The target was a DUF4334 domain-containing protein from Actinomycetes, possibly a single domain of a longer chain. Its site lay mainly on beta strands, flanked by loops and a bit of helix, and the binder was a nanobody. Nothing here was tested at the bench: the structures and all effects on binding came from a model.

Target sequence: MCRALDKSGWYGKTFHSTMDAEPLICRAEDGTLFSDVELGGGKATLWNIEFRGEVTATMVYDGRAVFDHFKRLDDNTLMGIMNGRPELVLAGGEFFYFLLERV

Starting nanobody: QVQLVESGGGLVQAGGSLRLSCAASGYISSINYMGWFRQAPGKEREGVAAMKLSDGRQLYADSVKGRFTISRDKGKNTVYLQMDSLKPEDTATYYCAAFIYMGGVNSVSQWGQGTQVTVSS

Structure prediction before any mutation:
């Protein structure tokens, strides 16, 4: 998963509602943005899920065994932790951590 | 390649202070944020503080706001975490992290080795 993200042109995520989110907004070669539903296996939904004793908003992918746990850093910035099957989500034995900044 | 080296951990009594340092070397021109995470036994690694290197913007977890301060050495690729008013719940291994763009999203690409901070009551 992590290697595919690096090469995919991954740009960000879109949150329409708790039942309607797009986890993999990508930038095409011509610069346009699109939702890459093939790479992500569909869209996603949001749930409150416990991870290691803490309950946070979590993006659950429709077609991949991948979950992104979010923690708020400020009004415009989230820290994301990609969880799921180890072969899909670990990089060098560690979870993949990323920042989402509100545009 | 980027290499990150932490220092400054140790044992301190509650209410005390420590200052952590993280020196970055290698291909550092791609780094957009540097920051600190911590991990206590049995818990997830959690973000503590981060700094955007281009403009100095600082981000903090709610649990450390007002007690911890991230800073950088201008002209060197070193960030610091000043930890004041330490509490036993701050006990953890602290890791330095470097964020680069993966596509257009800042993601941790490199971790330091970790430095232990233990706060006794």
């Amino acid at each position: 998963m992590c290697r595919a993200l690096d090469k995919s042109g991954w740009y960000g995520k879109t949150f329409h509602s708790t039942m309607d989110a797009e986890p993999l907004i990508c930038r095409a070669e011509d610069g346009t943005l699109f939702s890459d539903v093939e790479l992500g296996g569909g869209k996603a939904t949001l749930w409150n899920i416990e991870f290691r004793g803490e309950v946070t908003a979590t993006m659950v992918y429709d077609g991949r065994a991948v979950f992104d746990h979010f923690k708020r850093l400020d009004d415009n910035t989230l820290m994301g932790i990609m969880n799921g099957r180890p072969e899909l989500v670990l990089a060098g034995g560690e979870f993949f951590y990323f920042l989402l900044e509100r545009v | 390649q980027v290499q990150l080296v932490e220092s400054g951990g140790g044992l301190v009594q509650a209410g005390g202070s420590l200052r952590l340092s993280c020196a970055a070397s290698g291909y550092i021109s791609s780094i957009n944020y540097m920051g600190w995470f911590r991990q206590a036994p049995g818990k997830e690694r959690e973000g503590v503080a981060a700094m955007k290197l281009s403009d100095g913007r600082q981000l903090y977890a709610d649990s450390v706001k007002g007690r911890f301060t991230i800073s950088r050495d201008k002209g060197k690729n070193t960030v610091y975490l000043q930890m004041d008013s330490l509490k036993p719940e701050d006990t953890a291994t602290y890791y330095c992290a470097a964020f680069i763009y993966m596509g257009g999203v800042n993601s941790v690409s490199q971790w330091g080795q970790g430095t232990q901070v233990t706060v006794s009551s």

Numbering runs sequentially along each chain rather than following an antibody scheme. At the start, the binder's CDR3 ran alongside the target strand containing Phe96, Tyr97, Phe98 and Leu99, hydrogen bonding to its backbone, and reached the loop around target Trp10. Each design was made from, and compared with, the best so far, which I'll call the reference.

Changing Ser107 to Ala in CDR3 was predicted to enhance affinity. Both side chains rested against target Phe96 and Phe98, so the partners stayed the same. A methyl group probably suited those aromatic rings better than a hydroxyl, which is costly to shield from water. This design became the reference.

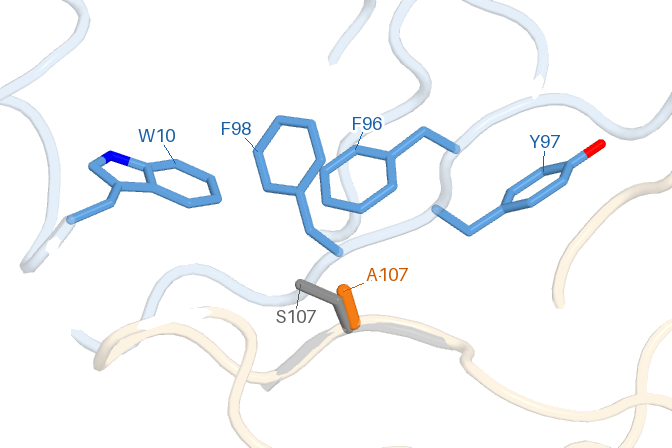
Ser107 to Ala beside target Trp10, Phe96, Tyr97 and Phe98, with the old side chain gray, the new one orange and target residues blue. The close-ups each come from a single predicted structure, whose polar contacts are dashed; the description keeps to bonds found in a majority of the models.

Next door, Asn106 to Ser outperformed the reference in the model. The backbone hydrogen bond to target Leu99 remained, while other contacts rearranged: binder Arg57 gained a salt bridge to target Glu101, and binder Val108 lost its packing against target Tyr97. The smaller side chain may have let the chains settle together more comfortably. Ser106 was carried forward with Ala107.

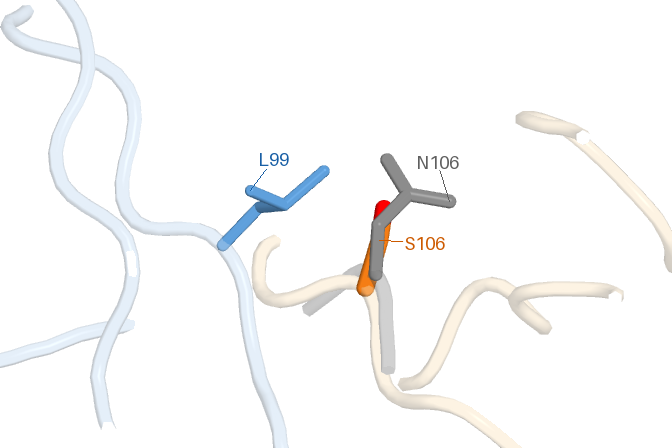
Asn106 to Ser, shown with target Leu99.

Arg57 to Asn, in CDR2, produced predicted binding about equivalent to the reference. Arginine's salt bridge with target Glu101 disappeared, and asparagine found no lasting partner. The bridge was apparently worth little, as is common when water competes for both charges. The reference kept Arg57.

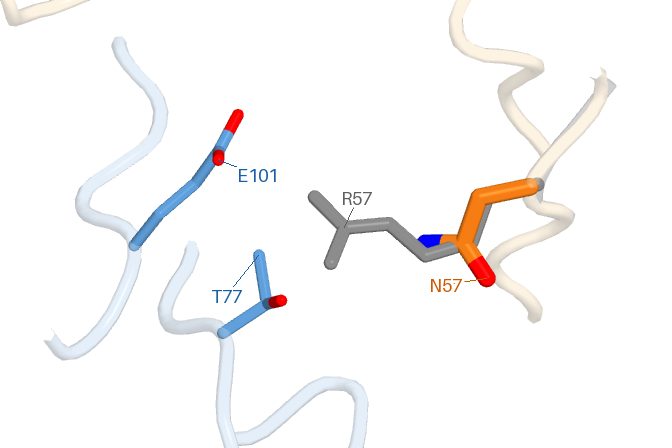
Arg57 to Asn, shown with target Thr77 and Glu101.

When Ser106 was changed to Glu, modelled binding was impaired. The backbone bond to target Leu99 survived, but the new carboxylate sat near target Glu101. Repulsion between the negative charges was a likely cause, so serine stayed.

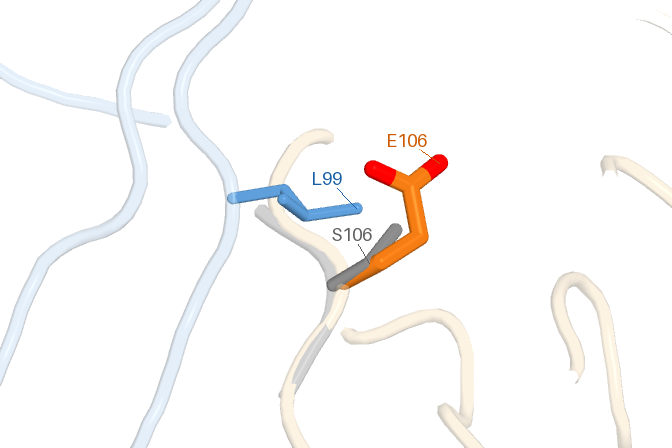
Ser106 to Glu, shown with target Leu99.

With Ser106 to Tyr, the complex was predicted to weaken. Tyrosine kept the backbone bond and leaned against target Glu101, but binder Met102 lost its contacts with target Leu5, Asp6 and Trp10. Accommodating the ring may have disturbed the rest of CDR3.

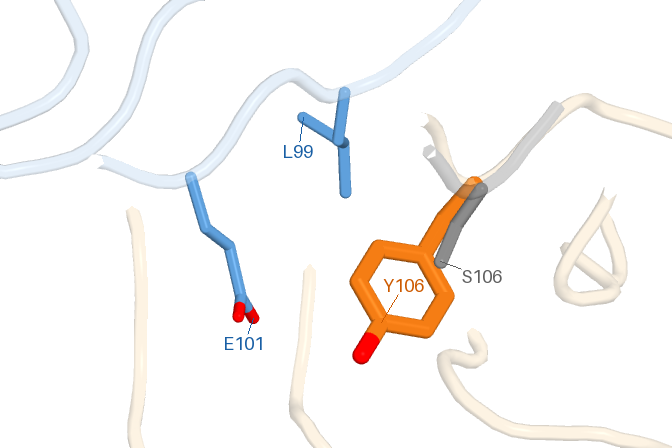
Ser106 to Tyr, shown with target Leu99 and Glu101.

In the Phe99 to Val design, predicted recognition of the target was far poorer than in the reference. This CDR3 phenylalanine had lain against target Met79 and Leu99, whereas valine only grazed the target leucine. The short side chain presumably left a hydrophobic patch poorly covered.

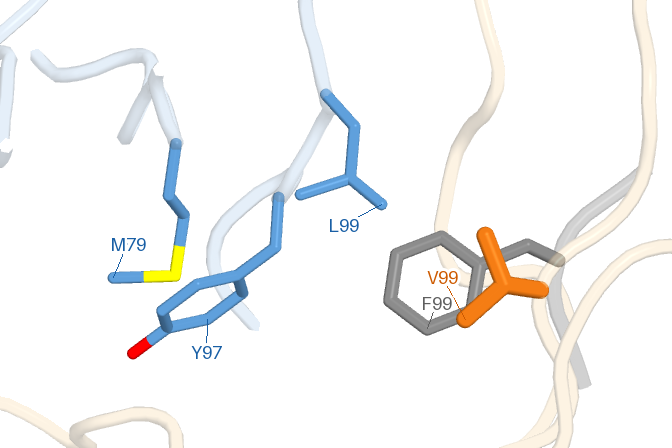
Binder Phe99 to Val, shown with target Met79, Tyr97 and Leu99.

Phe99 to Leu came out as affinity-lowering in the prediction. Leucine held the contact with target Leu99 but missed Met79, and binder Glu44 lost its salt bridge to target Arg52. The smaller penalty than with valine suggested that reach and surface area mattered here, beyond simply being hydrophobic. Phenylalanine stayed.

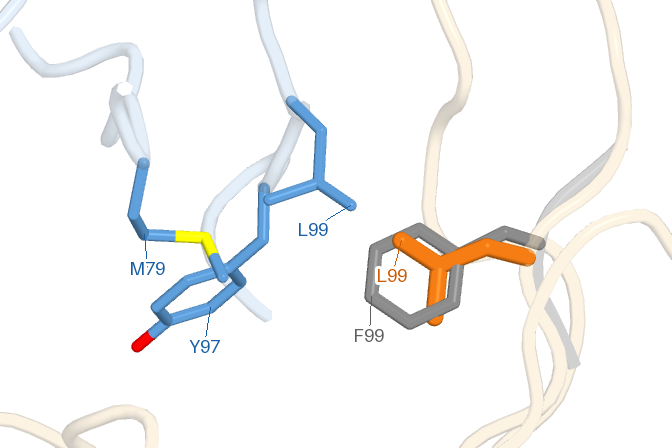
Binder Phe99 to Leu, shown with target Met79, Tyr97 and Leu99.

Ser106 to Thr underperformed the reference by a wide margin in the model. Threonine kept the backbone bond to target Leu99 and added side-chain contact with it, while binder Leu59 lost touch with that same leucine. The branched side chain may have crowded the spot, though these contacts hardly explained so large a drop.

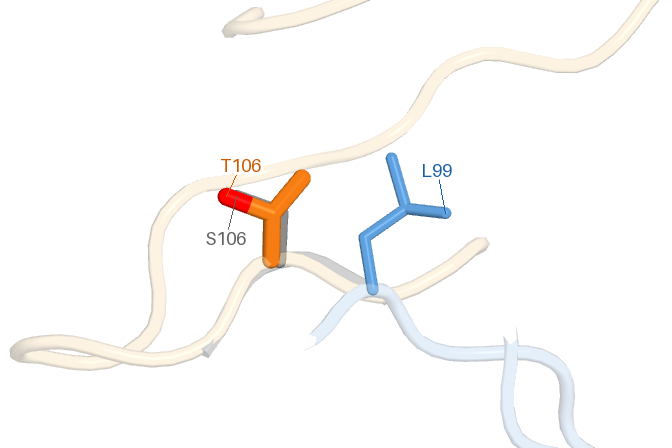
Ser106 to Thr, shown with target Leu99.

Val105 to Asp, also in CDR3, gave looser predicted binding. Valine had nestled against target Trp10 and Phe98, with backbone bonds to Trp10 and Tyr11. With aspartate the pose shifted, and the residue instead bonded to the backbone of target Tyr11 and Glu101 and touched target Val103. A charged group was probably a poor fit for valine's aromatic surroundings.

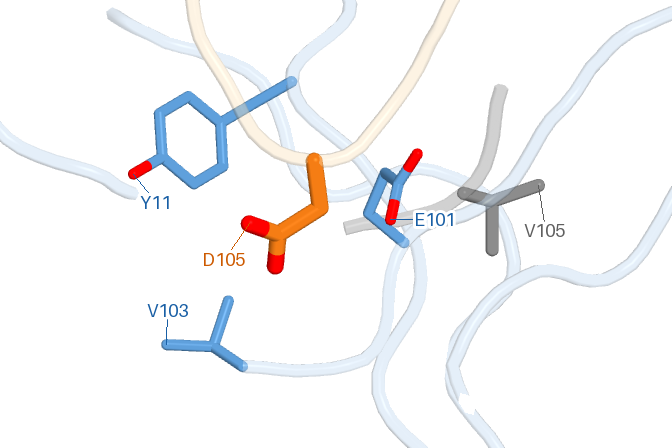
Val105 to Asp with target Tyr11, Glu101 and Val103, the old binder superimposed on the new pose.

Changing Ala107 to Tyr was also computed to impair binding. Tyrosine met target Phe96 and Phe98 just as alanine had, but binder Met102 and Val105 lost their backbone bonds to target Trp10, and Met102 came away from Phe96. The ring seemed to need space that the loop was already using.

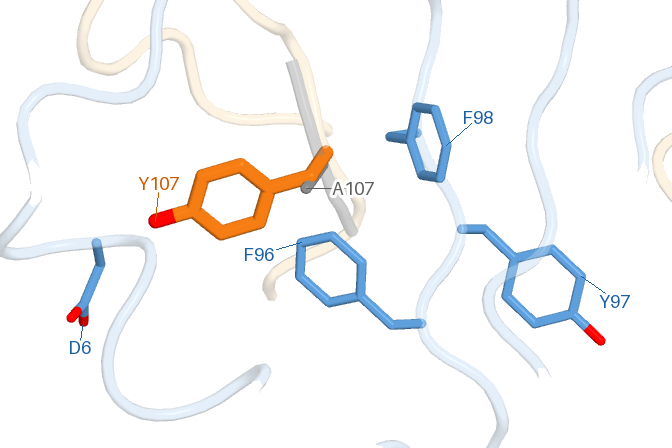
Ala107 to Tyr, shown with target Asp6, Phe96, Tyr97 and Phe98.

With Gly103 to Tyr in CDR3, the modelled complex weakened sharply. Glycine had only brushed target Gly9, Trp10, Tyr11 and Arg27, and tyrosine pressed against them all. Meanwhile, binder Met102 and Gly104 lost their backbone bonds to target Trp10. The added contact probably came at the expense of the loop's shape.

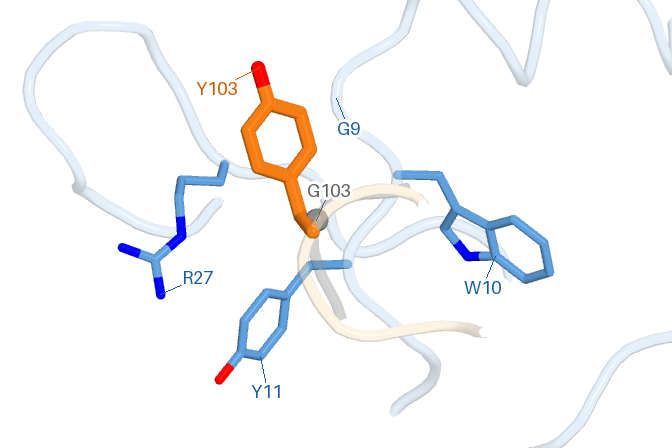
Binder Gly103 to Tyr, shown with target Gly9, Trp10, Tyr11 and Arg27.

In the Ala107 to Gly design, predicted recognition was about equal to that of the reference. Glycine made only glancing contact with target Phe96, Tyr97 and Phe98, while binder Val108 regained its packing against Tyr97. Avoiding bulk or a hydroxyl therefore looked more important than the methyl itself. Alanine was retained.

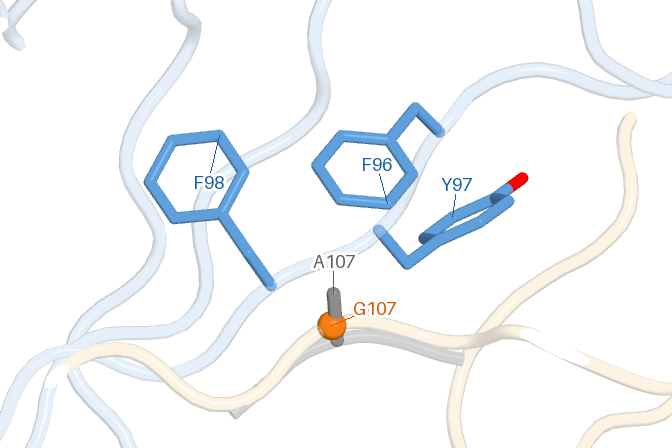
Ala107 to Gly, shown with target Phe96, Tyr97 and Phe98.

Gly104 to Ala, in CDR3, was predicted to enhance affinity greatly. Glycine had made a backbone bond to target Trp10. Alanine instead bonded to the backbone of target Tyr11 and Glu101 and tucked against target Tyr11 and Val103. Binder Val105 also gained contact with Tyr11, although binder Met102 gave up several contacts. The methyl plausibly filled a small gap and steadied the loop in a better arrangement. This became the reference.

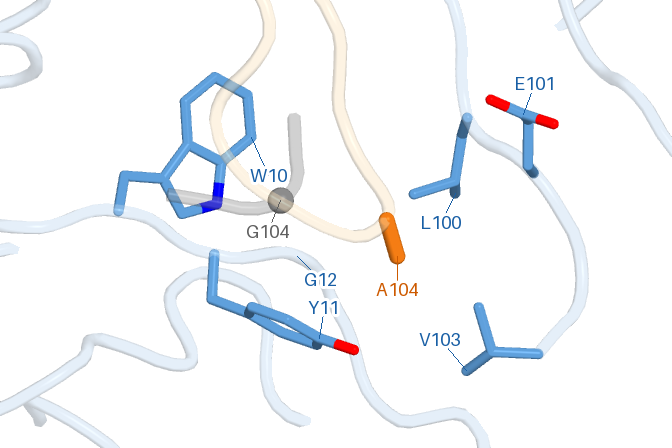
Gly104 to Ala, shown with target Trp10, Tyr11, Gly12, Leu100, Glu101 and Val103.

Val105 to Ile fell short of this new reference in the model. Isoleucine preserved valine's contacts with target Trp10, Tyr11, Gly12 and Phe98 and also reached Leu100, but binder Ala104 lost contact with target Val103. Valine may already have filled the space, so that an extra carbon displaced its neighbor.

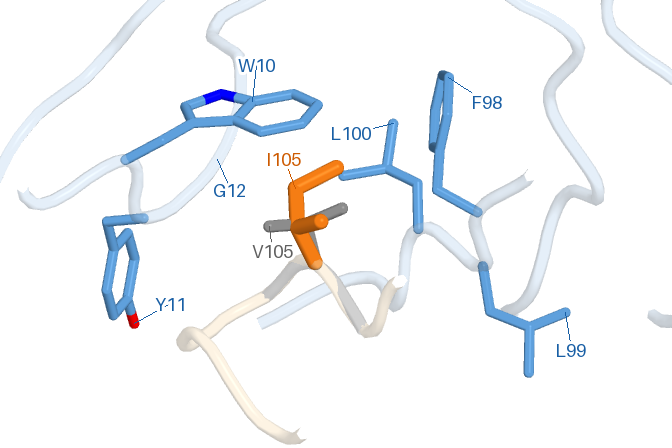
Val105 to Ile, shown with target Trp10, Tyr11, Gly12, Phe98, Leu99 and Leu100.

Binder Gly103 to Val produced much looser predicted binding. Glycine had sat lightly against target Tyr11 and Arg27, but with valine the model could not place the nanobody reliably, leaving no new contacts to interpret. Together with the tyrosine result, this suggested a need for glycine's small size or backbone freedom.

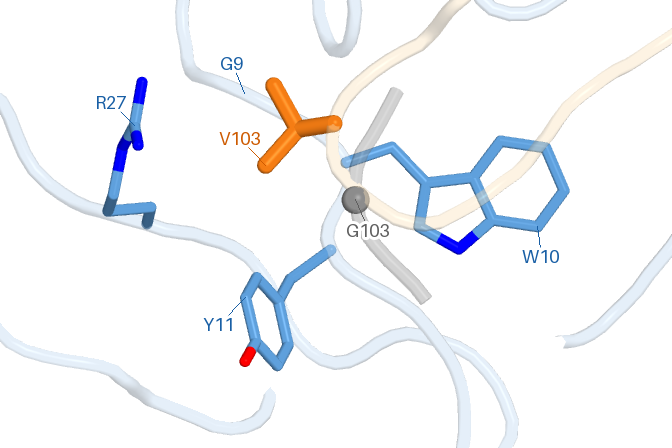
Binder Gly103 to Val, shown with target Gly9, Trp10, Tyr11 and Arg27.

When Met102 in CDR3 was changed to Val, computed binding suffered badly. Methionine had lain against target Trp10, with a backbone hydrogen bond to Arg27. Valine touched target Leu5, Asp6, Trp10 and Phe96 but lacked that bond, and binder Arg45 lost its backbone bond to target Tyr97. A stiff, branched residue may have seated the loop less well than flexible methionine.

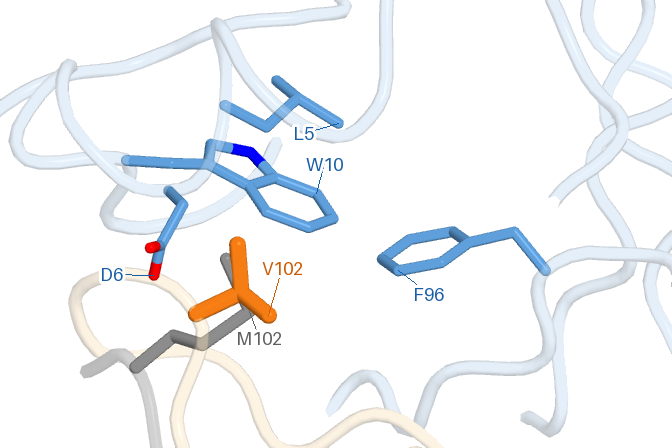
Met102 to Val with target Leu5, Asp6, Trp10 and Phe96, the old binder superimposed on the new pose.

With Ser106 to Asp, the complex was predicted to weaken greatly. As with glutamate, the backbone bond to target Leu99 persisted while a negative charge landed near target Glu101. Repulsion probably added to the fit problem suggested by the other residues larger than serine. The reference was unchanged.

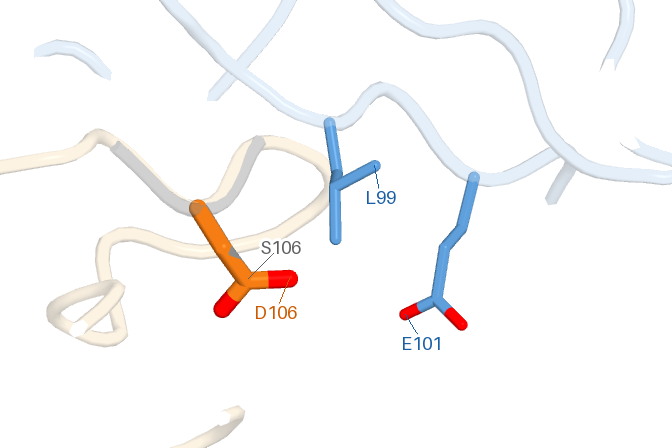
Ser106 to Asp, shown with target Leu99 and Glu101.

The best design overall combined Gly104 to Ala, Asn106 to Ser and Ser107 to Ala. It was predicted to bind far better than the start, with a confidently modelled interface.

Final nanobody: QVQLVESGGGLVQAGGSLRLSCAASGYISSINYMGWFRQAPGKEREGVAAMKLSDGRQLYADSVKGRFTISRDKGKNTVYLQMDSLKPEDTATYYCAAFIYMGAVSAVSQWGQGTQVTVSS

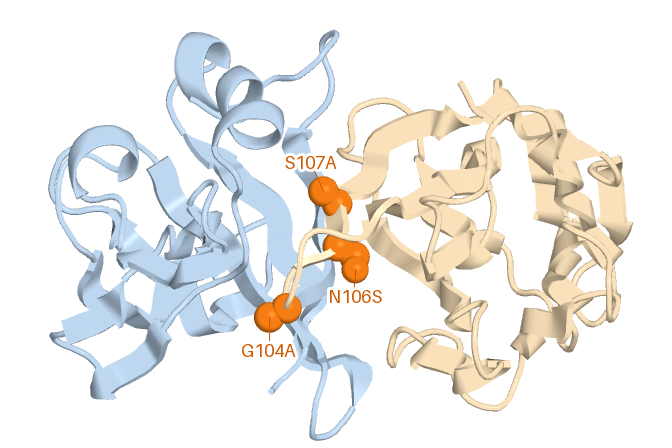
The final complex, with the target pale blue, the binder pale orange and side chains that differ from the start as orange spheres.

Taken together, the predictions favored a compact CDR3 whose backbone paired with the target, from binder Ala104 at target Tyr11 and Glu101, through Ser106 at Leu99, to Val108 at Tyr97. On the binder, they favored a large aromatic side chain at 99, methionine over valine at 102, glycine at 103, alanine at 104, valine at 105 against the target's aromatic residues, serine at 106, and alanine or glycine at 107.

Around that loop, binder Phe37 and Trp111 covered target Tyr97, binder Glu44 and Arg45 paired with target Arg52 and Glu94, and binder Tyr33 and Lys52 engaged target Glu101, though none of these positions was varied. Arg57's salt bridge appeared dispensable. The things to avoid, according to the model, were shrinking binder position 99, putting acids at 105 or 106, and adding bulk or branching at 103 and 105 through 107, even when it created new contacts.